An arginine on one helix of the bacterial coenzyme F420:L-glutamate ligase stood out from its alanine-rich surroundings, offering a binder both a charged tip and a long stem to lie against. A neighbouring helix added a second arginine and several nonpolar side chains. All structures and effects described here were computed, and none was confirmed by experiment.

Target sequence: MELEAAVRGRRSIRKFSDRKVPGVLVEEILDAARWAPSWGNTQPWELDVITGAPLEAFRAANERMFAAGLAAAPDVPMPESWPAELKARYGDLGRTMLDLMGIDRADKDARNQLYARMAGLFGAPCLIVVSIPREVSLEYAMLDAGLVVQTICLLAHAKGLGTCIMAAAVRYPDLLRRIALIPENRRIVAAIAAGYPDPEYPLNRFARNRADLREIVRWVD

Starting binder: LEEFLMSLNDKEVVELVNALLDIAVNFIKKNPGMSKEGKQKAWDEQLDKVGIAFKYFLKGKAKRAQ

Folding the sequences together gives this model.
């Protein structure tokens, strides 16, 4: 797949088929993705690939903890608010998704069922957990993490694998630590659900929006 | 206990984890006035057991693969 085609075609996949993901495919993706740049080539990331029985146990636990209303305690604080222009983009996405699913915004039970699917990782058969050392500066290590995460997602798409970067997978980092034996000295910063996409699911097909180039680029000459 | 946990297959470890988590779910249901701190402690007690279970399950699985 050509690079620009991968960049334009990669999307967040919100329903996966039950088709197994070959371990060699994941290994090929991650071997190439480690060429992502980092500050001073420090490569602060560690990746834990969770499949099979550990992933099934994590999914079941994550779903139960979410359904019980246990408060999220991520290692990296979630955004609380956005400036109005950014909040409008967030709101537009939310409305599009609800409309495609036929969910009334006022129907809290239907909305909660959609969020429950997130706790189940949209049925993904593979989860890639990204951590960094606790002692590094968070701001630049998060930039590094974003570079490796996007590189993984592009490579996966080029090989026919769907991905979704999921906050719902890192709500309960102590659950991840216990199931995947991730050391306490690692900050869990992101997780990627991976699998073959369900091509007929509406949230895998809708037109995505990007701000006009003139809104985000200013030339200084 | 360690020897038992090391002998579990994939299906059995998932069933054990579900049973451990259901203990927390049921305990919280039977104590509706429980504080947020009390609920968190109930979950942490089961998560500690989940961690022990996976430590030995993975160790046992690795030995059988040799």
């Amino acid at each position: 797949m050509e690079l620009e085609a991968a960049v334009r075609g990669r999307r967040s996949i919100r329903k996966f088929s039950d088709r197994k993901v070959p371990g060699v495919l994941v290994e090929e993706i991650l071997d190439a993705a480690r060429w992502a740049p980092s500050w001073g080539n420090t490569q602060p990331w560690e990746l834990d690939v969770i499949t099979g029985a550990p992933l099934e146990a994590f999914r079941a636990a994550n779903e139960r903890m979410f359904a019980a209303g246990l408060a999220a305690a991520p290692d990296v604080p979630m955004p609380e608010s956005w400036p109005a222009e950014l909040k409008a983009r967030y709101g537009d996405l939310g409305r599009t998704m609800l409309d495609l699913m036929g969910i009334d915004r006022a129907d809290k039970d239907a909305r909660n069922q959609l969020y429950a699917r997130m706790a189940g990782l949209f049925g993904a058969p593979c989860l890639i957990v990204v951590s960094i050392p606790r002692e590094v500066s968070l701001e630049y290590a998060m930039l590094d993490a974003g570079l490796v995460v996007q590189t993984i997602c592009l490579l996966a798409h080029a090989k026919g694998l769907g991905t979704c970067i999921m906050a719902a997978a890192v709500r309960y980092p102590d659950l991840l630590r216990r199931i995947a034996l991730i050391p306490e000295n690692r900050r869990i910063v992101a997780a990627i659900a991976a699998g073959y996409p369900d091509p007929e699911y509406p949230l895998n097909r809708f037109a995505r929006n990007r701000a006009d180039l003139r809104e985000i680029v200013r030339w200084v000459d | 206990l360690e020897e038992f946990l090391m002998s579990l297959n994939d299906k059995e470890v998932v069933e054990l984890v579900n049973a451990l988590l259901d203990i927390a779910v049921n305990f919280i249901k039977k104590n509706p006035g429980m504080s947020k701190e009390g609920k968190q402690k109930a979950w942490d007690e089961q998560l500690d057991k989940v961690g022990i279970a996976f430590k030995y399950f993975l160790k046992g699985k690795a030995k059988r693969a040799q």

On the binder's second helix, Asp10, Val14 and Val17 lay along the target's Ala53, Glu56 and Ala57, while Asn18, Leu21 and Asp22 surrounded its Arg64. On the third, Trp43, Leu47, Val50, Phe54 and Leu58 covered a largely nonpolar surface, and Asp48 paired with target Arg178. This design was the first incumbent, the running best from which each variant was made.

Combining p.Leu47Ala with p.Phe54Leu gave far lower predicted affinity. Leu47 had rested against target Met65 and Arg178, and Phe54 against target Pro54, Ala57 and Ile179. The variant could not be placed reliably, perhaps because both mutations removed nonpolar bulk.

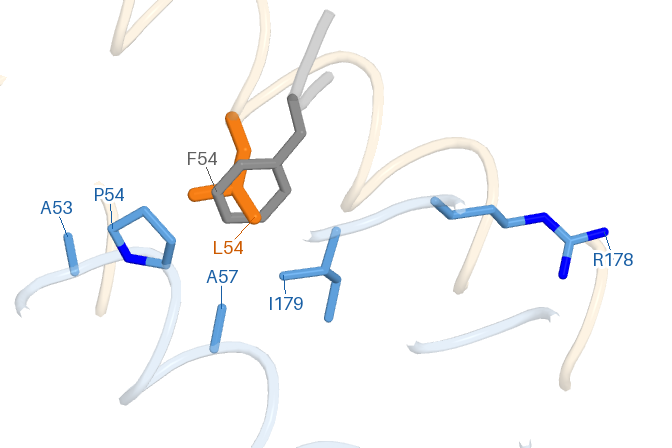
The p.Phe54Leu site, with the old side chain gray, the new one orange, and target residues including Pro54, Ala57 and Ile179 blue. Only one of the repeated predictions is pictured each time, with dashes for its possible hydrogen bonds; the discussion ignores those that don't recur across predictions.

With p.Val17Met and p.Gly51Pro, the modelled interaction got much weaker. Val17 had sat on target Ala57, while Gly51 grazed target Arg178 and Leu181. No dependable complex emerged; proline may have distorted the third helix, or methionine crowded the alanine.

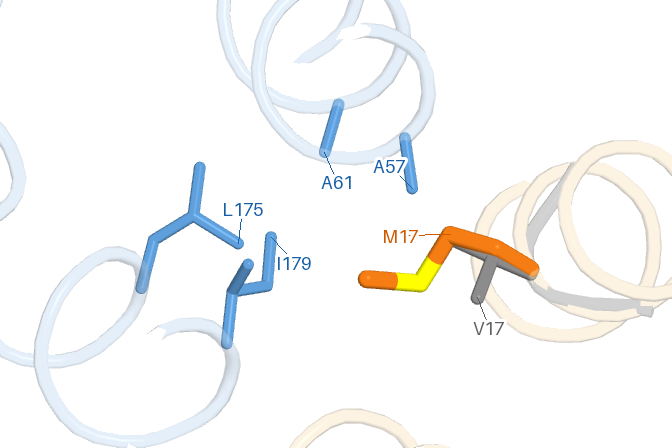
The p.Val17Met site beside target Ala57, Ala61, Leu175 and Ile179.

The pair p.Gly51Tyr and p.Phe54Val lowered predicted affinity. Tyrosine reached target Arg178 and Leu181, but valine kept only Ile179 of the phenylalanine's partners. Binder Val50 also lost target Ile179, while binder Val25 met target Arg64. The added packing apparently did not repay the losses.

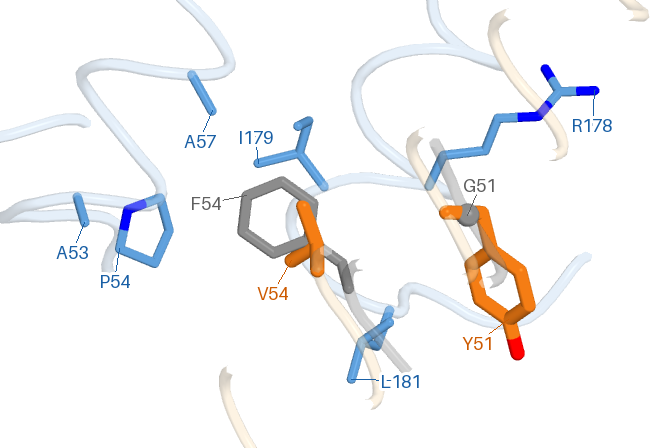
The p.Phe54Val and p.Gly51Tyr sites with target Pro54, Ala57, Arg178, Ile179 and Leu181.

After p.Asp48Gln and p.Phe57Met, predicted affinity was far lower. Asp48 had formed a salt bridge with target Arg178, whereas Phe57 only brushed target Ala53. Losing the charge was a plausible cause, though the variant's placement was too uncertain to tell.

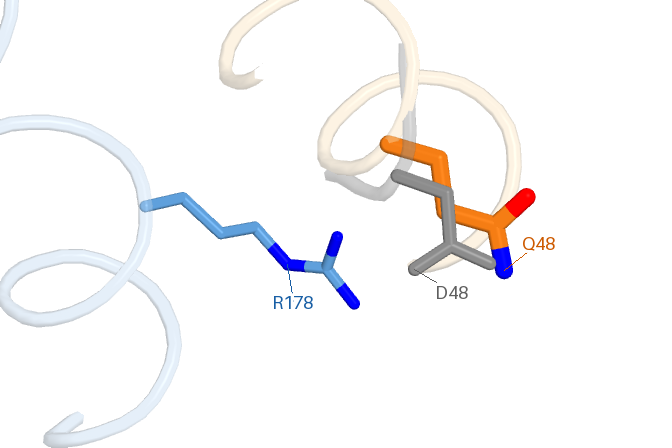
The p.Asp48Gln site opposite target Arg178.

Introducing p.Val50Ala and p.Phe57Leu weakened the modelled interaction greatly. Val50 had leaned on target Ile179, with Phe57 at the margin near target Ala53. Shrinking both may have loosened that end of the interface, but no trustworthy arrangement was available to check.

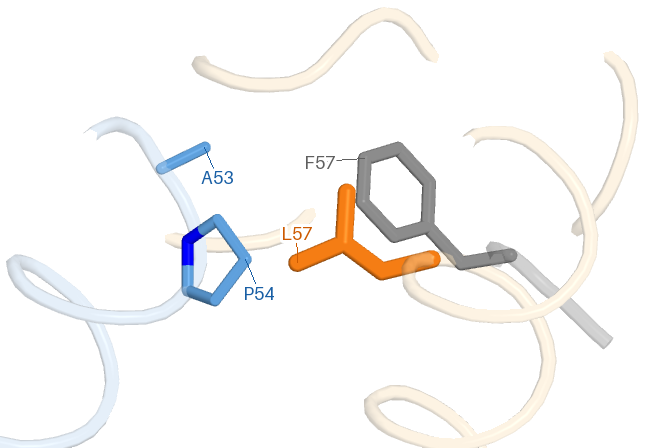
The p.Phe57Leu site near target Ala53 and Pro54.

A variant carrying p.Leu21Pro and p.Asp48Gly had much lower predicted affinity and no clear binding position. It gave up the leucine lying against target Ala61 and Arg64, and the charge facing target Arg178. Both replacements also tend to destabilize helices.

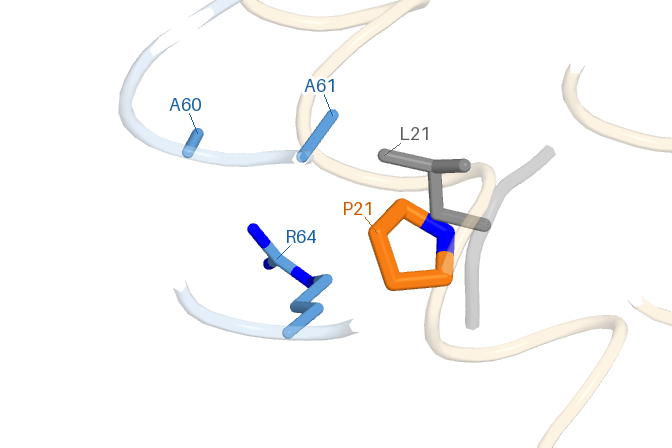
The p.Leu21Pro site, overlaid on the incumbent's pose, with target Ala60, Ala61 and Arg64.

With p.Asp10Phe and p.Val50Thr, the modelled interaction became far weaker and its geometry unreliable. Asp10 had touched target Ala53, and Val50 target Ile179. A ring may have been too bulky for the first spot, or a hydroxyl too polar for the second.

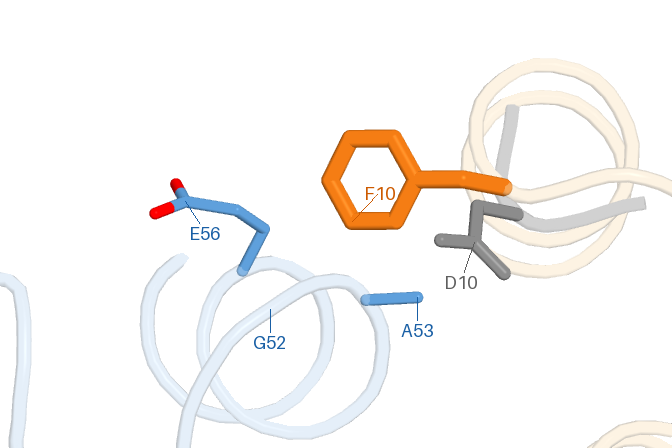
The p.Asp10Phe site beside target Gly52, Ala53 and Glu56.

Together, p.Val13Ile and p.Phe54Tyr sharply lowered predicted affinity. Val13 had merely skimmed target Ala53, whereas Phe54 lay against target Pro54, Ala57 and Ile179. That nonpolar patch might tolerate a hydroxyl poorly, although no credible complex showed this.

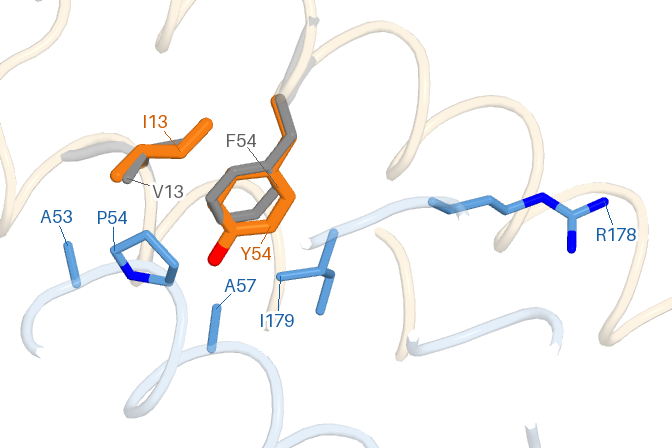
The p.Phe54Tyr and p.Val13Ile sites, overlaid on the incumbent's pose, with target Ala53, Pro54, Ala57 and Ile179.

The mutations p.Gly51Glu and p.Lys55Tyr left the modelled interaction much weaker, without a settled orientation. Both original residues had lightly touched target Leu181, and Gly51 also approached target Arg178. Such faint contacts did not explain the loss.

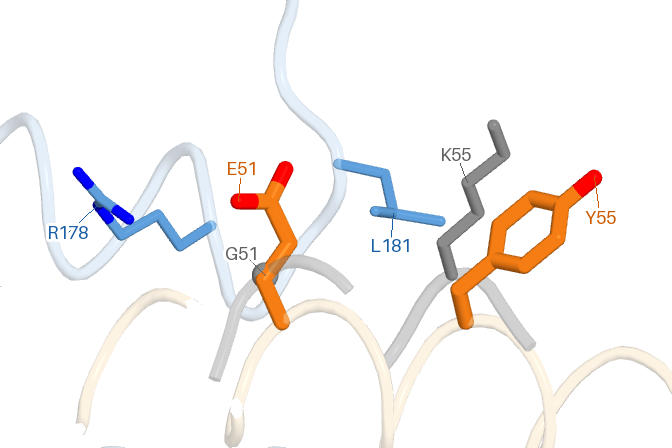
The p.Gly51Glu and p.Lys55Tyr sites near target Arg178 and Leu181.

With p.Lys36Gln and p.Phe54Met, predicted affinity was higher, and this variant became the incumbent. Lys36 had lacked a steady partner; glutamine hydrogen-bonded to the backbone of target loop residues Gly69 and Ala71 and rested on the latter. Methionine kept target Pro54 and Ile179 but released Ala57. Elsewhere, binder Lys39 hydrogen-bonded to the backbone of target Ala68, Val25 reached target Arg64 and Leu47 added target Leu175, while Val50 eased off target Ile179. Anchoring the loop with an amide plausibly helped, but neither mutation was tested alone.

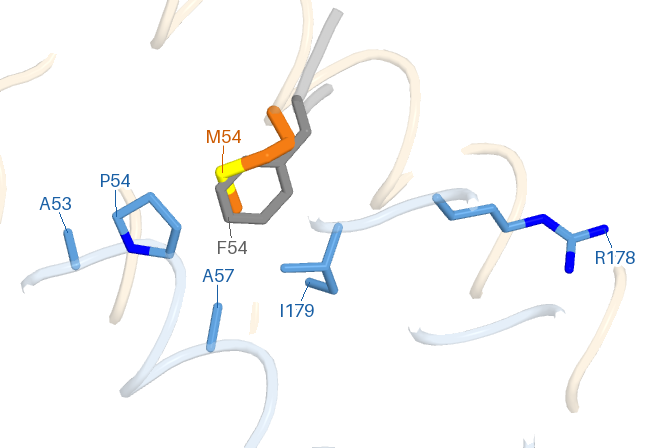
The p.Phe54Met site with target Pro54, Ala57 and Ile179.

Adding p.Asp10Val and p.Asp44Trp made the modelled interaction far weaker. Valine retained target Ala53, and tryptophan lay against target Asp174 and Arg178, where Asp44 had hardly reached the arginine. However, binder Leu47 lost target Arg178 and Leu58 lost target Leu181, suggesting that the large ring displaced the third helix.

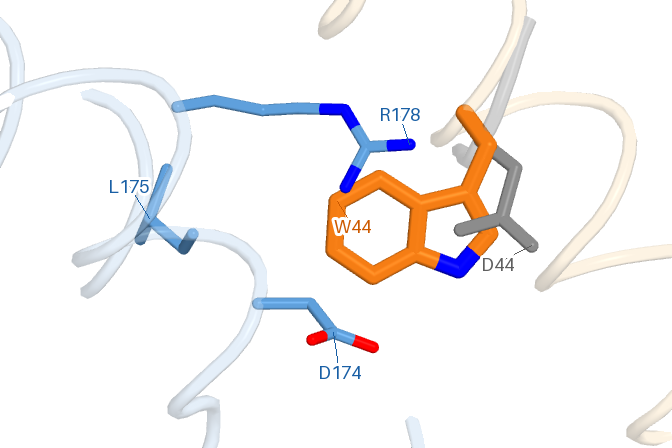
The p.Asp44Trp site beside target Asp174, Leu175 and Arg178.

For p.Asp10Leu with p.Leu47Ala, predicted affinity was much lower, and the binder's position was unresolved. Alanine probably could not span target Met65, Leu175 and Arg178 as Leu47 had, though losing the aspartate beside target Ala53 may also have mattered.

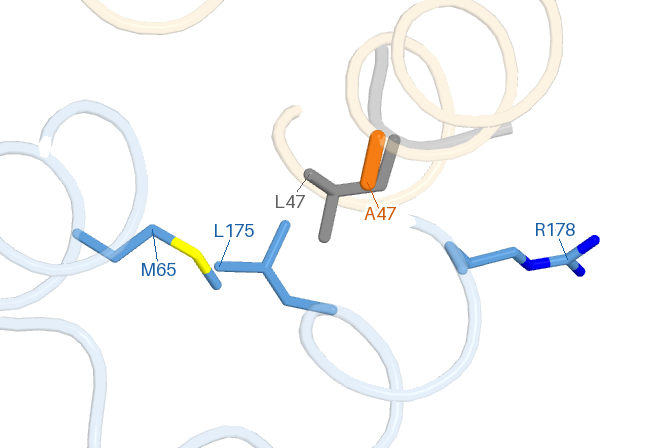
The p.Leu47Ala site with target Met65, Leu175 and Arg178.

Pairing p.Trp43Phe with p.Val50Ile strengthened the modelled interaction, and both were carried forward. The smaller ring kept target Met65 and Ala68 while giving up Arg64 and Leu70. Isoleucine only skirted target Arg178 and Ile179, and binder Leu47 lost its packing with target Met65 and Arg178. These thinner contacts did not account for the gain.

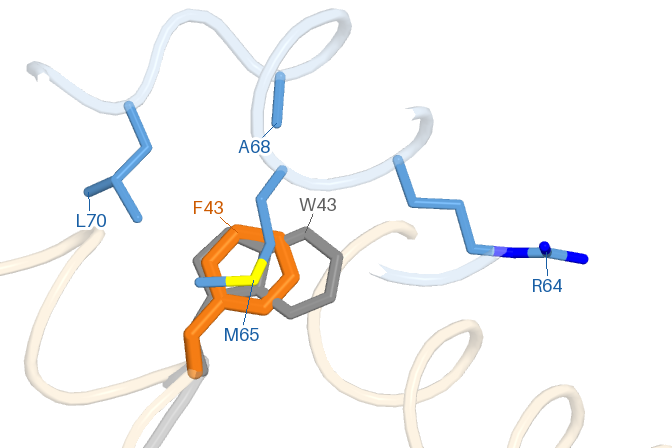
The p.Trp43Phe site among target Arg64, Met65, Ala68 and Leu70.

The variant with p.Val14Lys and p.Val17Phe had lower predicted affinity. Val14 had covered target Ala53 and Glu56; lysine scarcely reached the glutamate despite their opposite charges. Phenylalanine stayed on target Ala57. Binder Asn18 lost target Arg64, and gains elsewhere, including a salt bridge from binder Asp44 to target Arg178, apparently fell short of compensating.

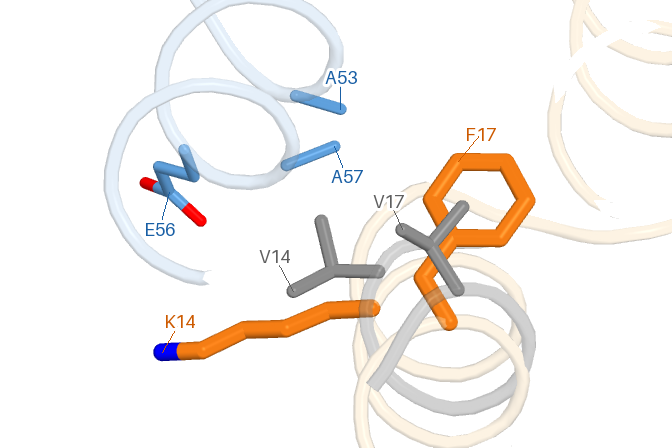
The p.Val14Lys and p.Val17Phe sites along target Ala53, Glu56 and Ala57.

Under p.Leu21Tyr and p.Asp48Lys, the modelled interaction got much weaker. Tyrosine kept target Ala61 but exchanged Arg64 for Leu175. Lysine abolished the salt bridge to target Arg178 and put a like charge nearby, consistent with the earlier losses when Asp48 was replaced.

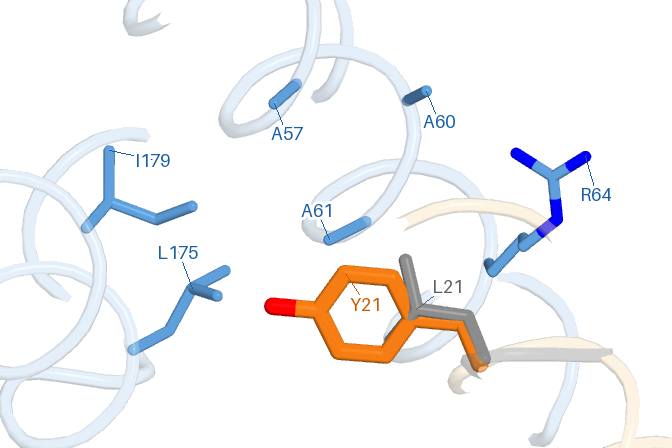
The p.Leu21Tyr site with target Ala61, Arg64 and Leu175.

Combining p.Asn18Lys with p.Gln40Val gave higher predicted affinity and a new incumbent. Asn18 had hydrogen-bonded to target Arg64; lysine instead lay against target Ala60 and Arg64, presumably through its hydrocarbon stem. Valine made less contact with target Leu70 than glutamine had, while binder Leu21 and Leu47 both gained target Met65. Closer nonpolar packing may have outweighed the lost bond.

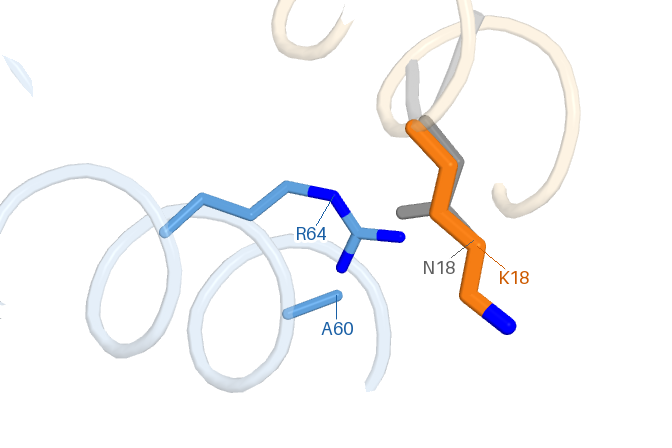
The p.Asn18Lys site beside target Ala60 and Arg64.

With p.Asp10Leu and p.Leu47Ile, predicted affinity was far lower. Leu10 still met target Ala53, and Ile47 kept target Met65 and Leu175 while trading Asp174 for Arg178. Binder Phe57 lost target Pro54. These modest shifts left the size of the drop unexplained.

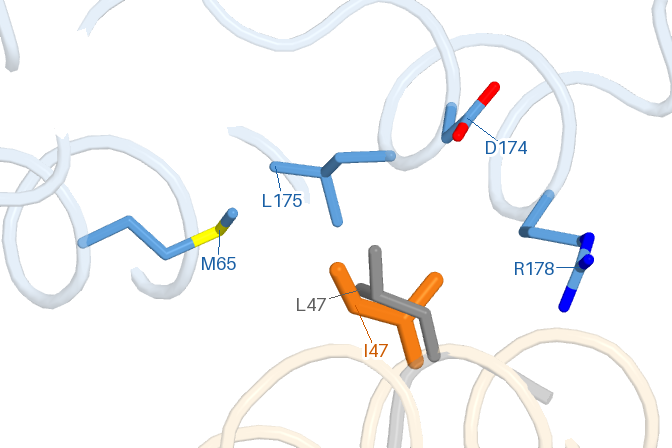
The p.Leu47Ile site with target Met65, Asp174, Leu175 and Arg178.

The best design overall carried p.Asn18Lys, p.Lys36Gln, p.Gln40Val, p.Trp43Phe, p.Val50Ile and p.Phe54Met. Its interface was confidently modelled, and its predicted affinity was far higher than the starting binder's.

Final binder: LEEFLMSLNDKEVVELVKALLDIAVNFIKKNPGMSQEGKVKAFDEQLDKIGIAMKYFLKGKAKRAQ

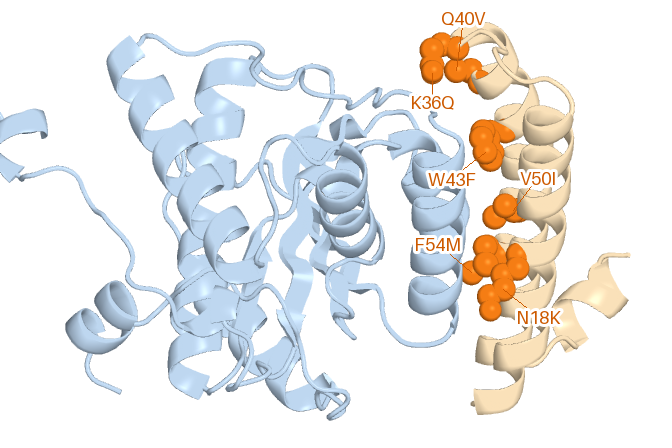
The whole final complex, with the target pale blue, the binder pale orange and side chains differing from the start as orange spheres.

The predictions favored a nonpolar core flanked by acidic partners for the target's arginines: binder Asp22 for Arg64 and Asp48 for Arg178. Binder Leu21, Phe43 and Leu47 enclosed target Met65, compact valines at 14 and 17 suited the target's alanine-rich helix, and Met54, Phe57 and Leu58 covered target Pro54, Ile179 and Leu181. Binder Gln36 and Lys39 supplied hydrogen bonds to the backbone around the target's loop, and the long side chain of Lys18 lay beside target Arg64.

The predictions disfavored variants that put proline in a helix, replaced binder Asp10, Asp48 or Gly51, enlarged Val17, altered Leu21 or Leu47, or made position 50 smaller or polar. At binder position 54, they favored methionine or phenylalanine over leucine, valine or tyrosine. Because every mutation came with a partner, each of these preferences remained an inference.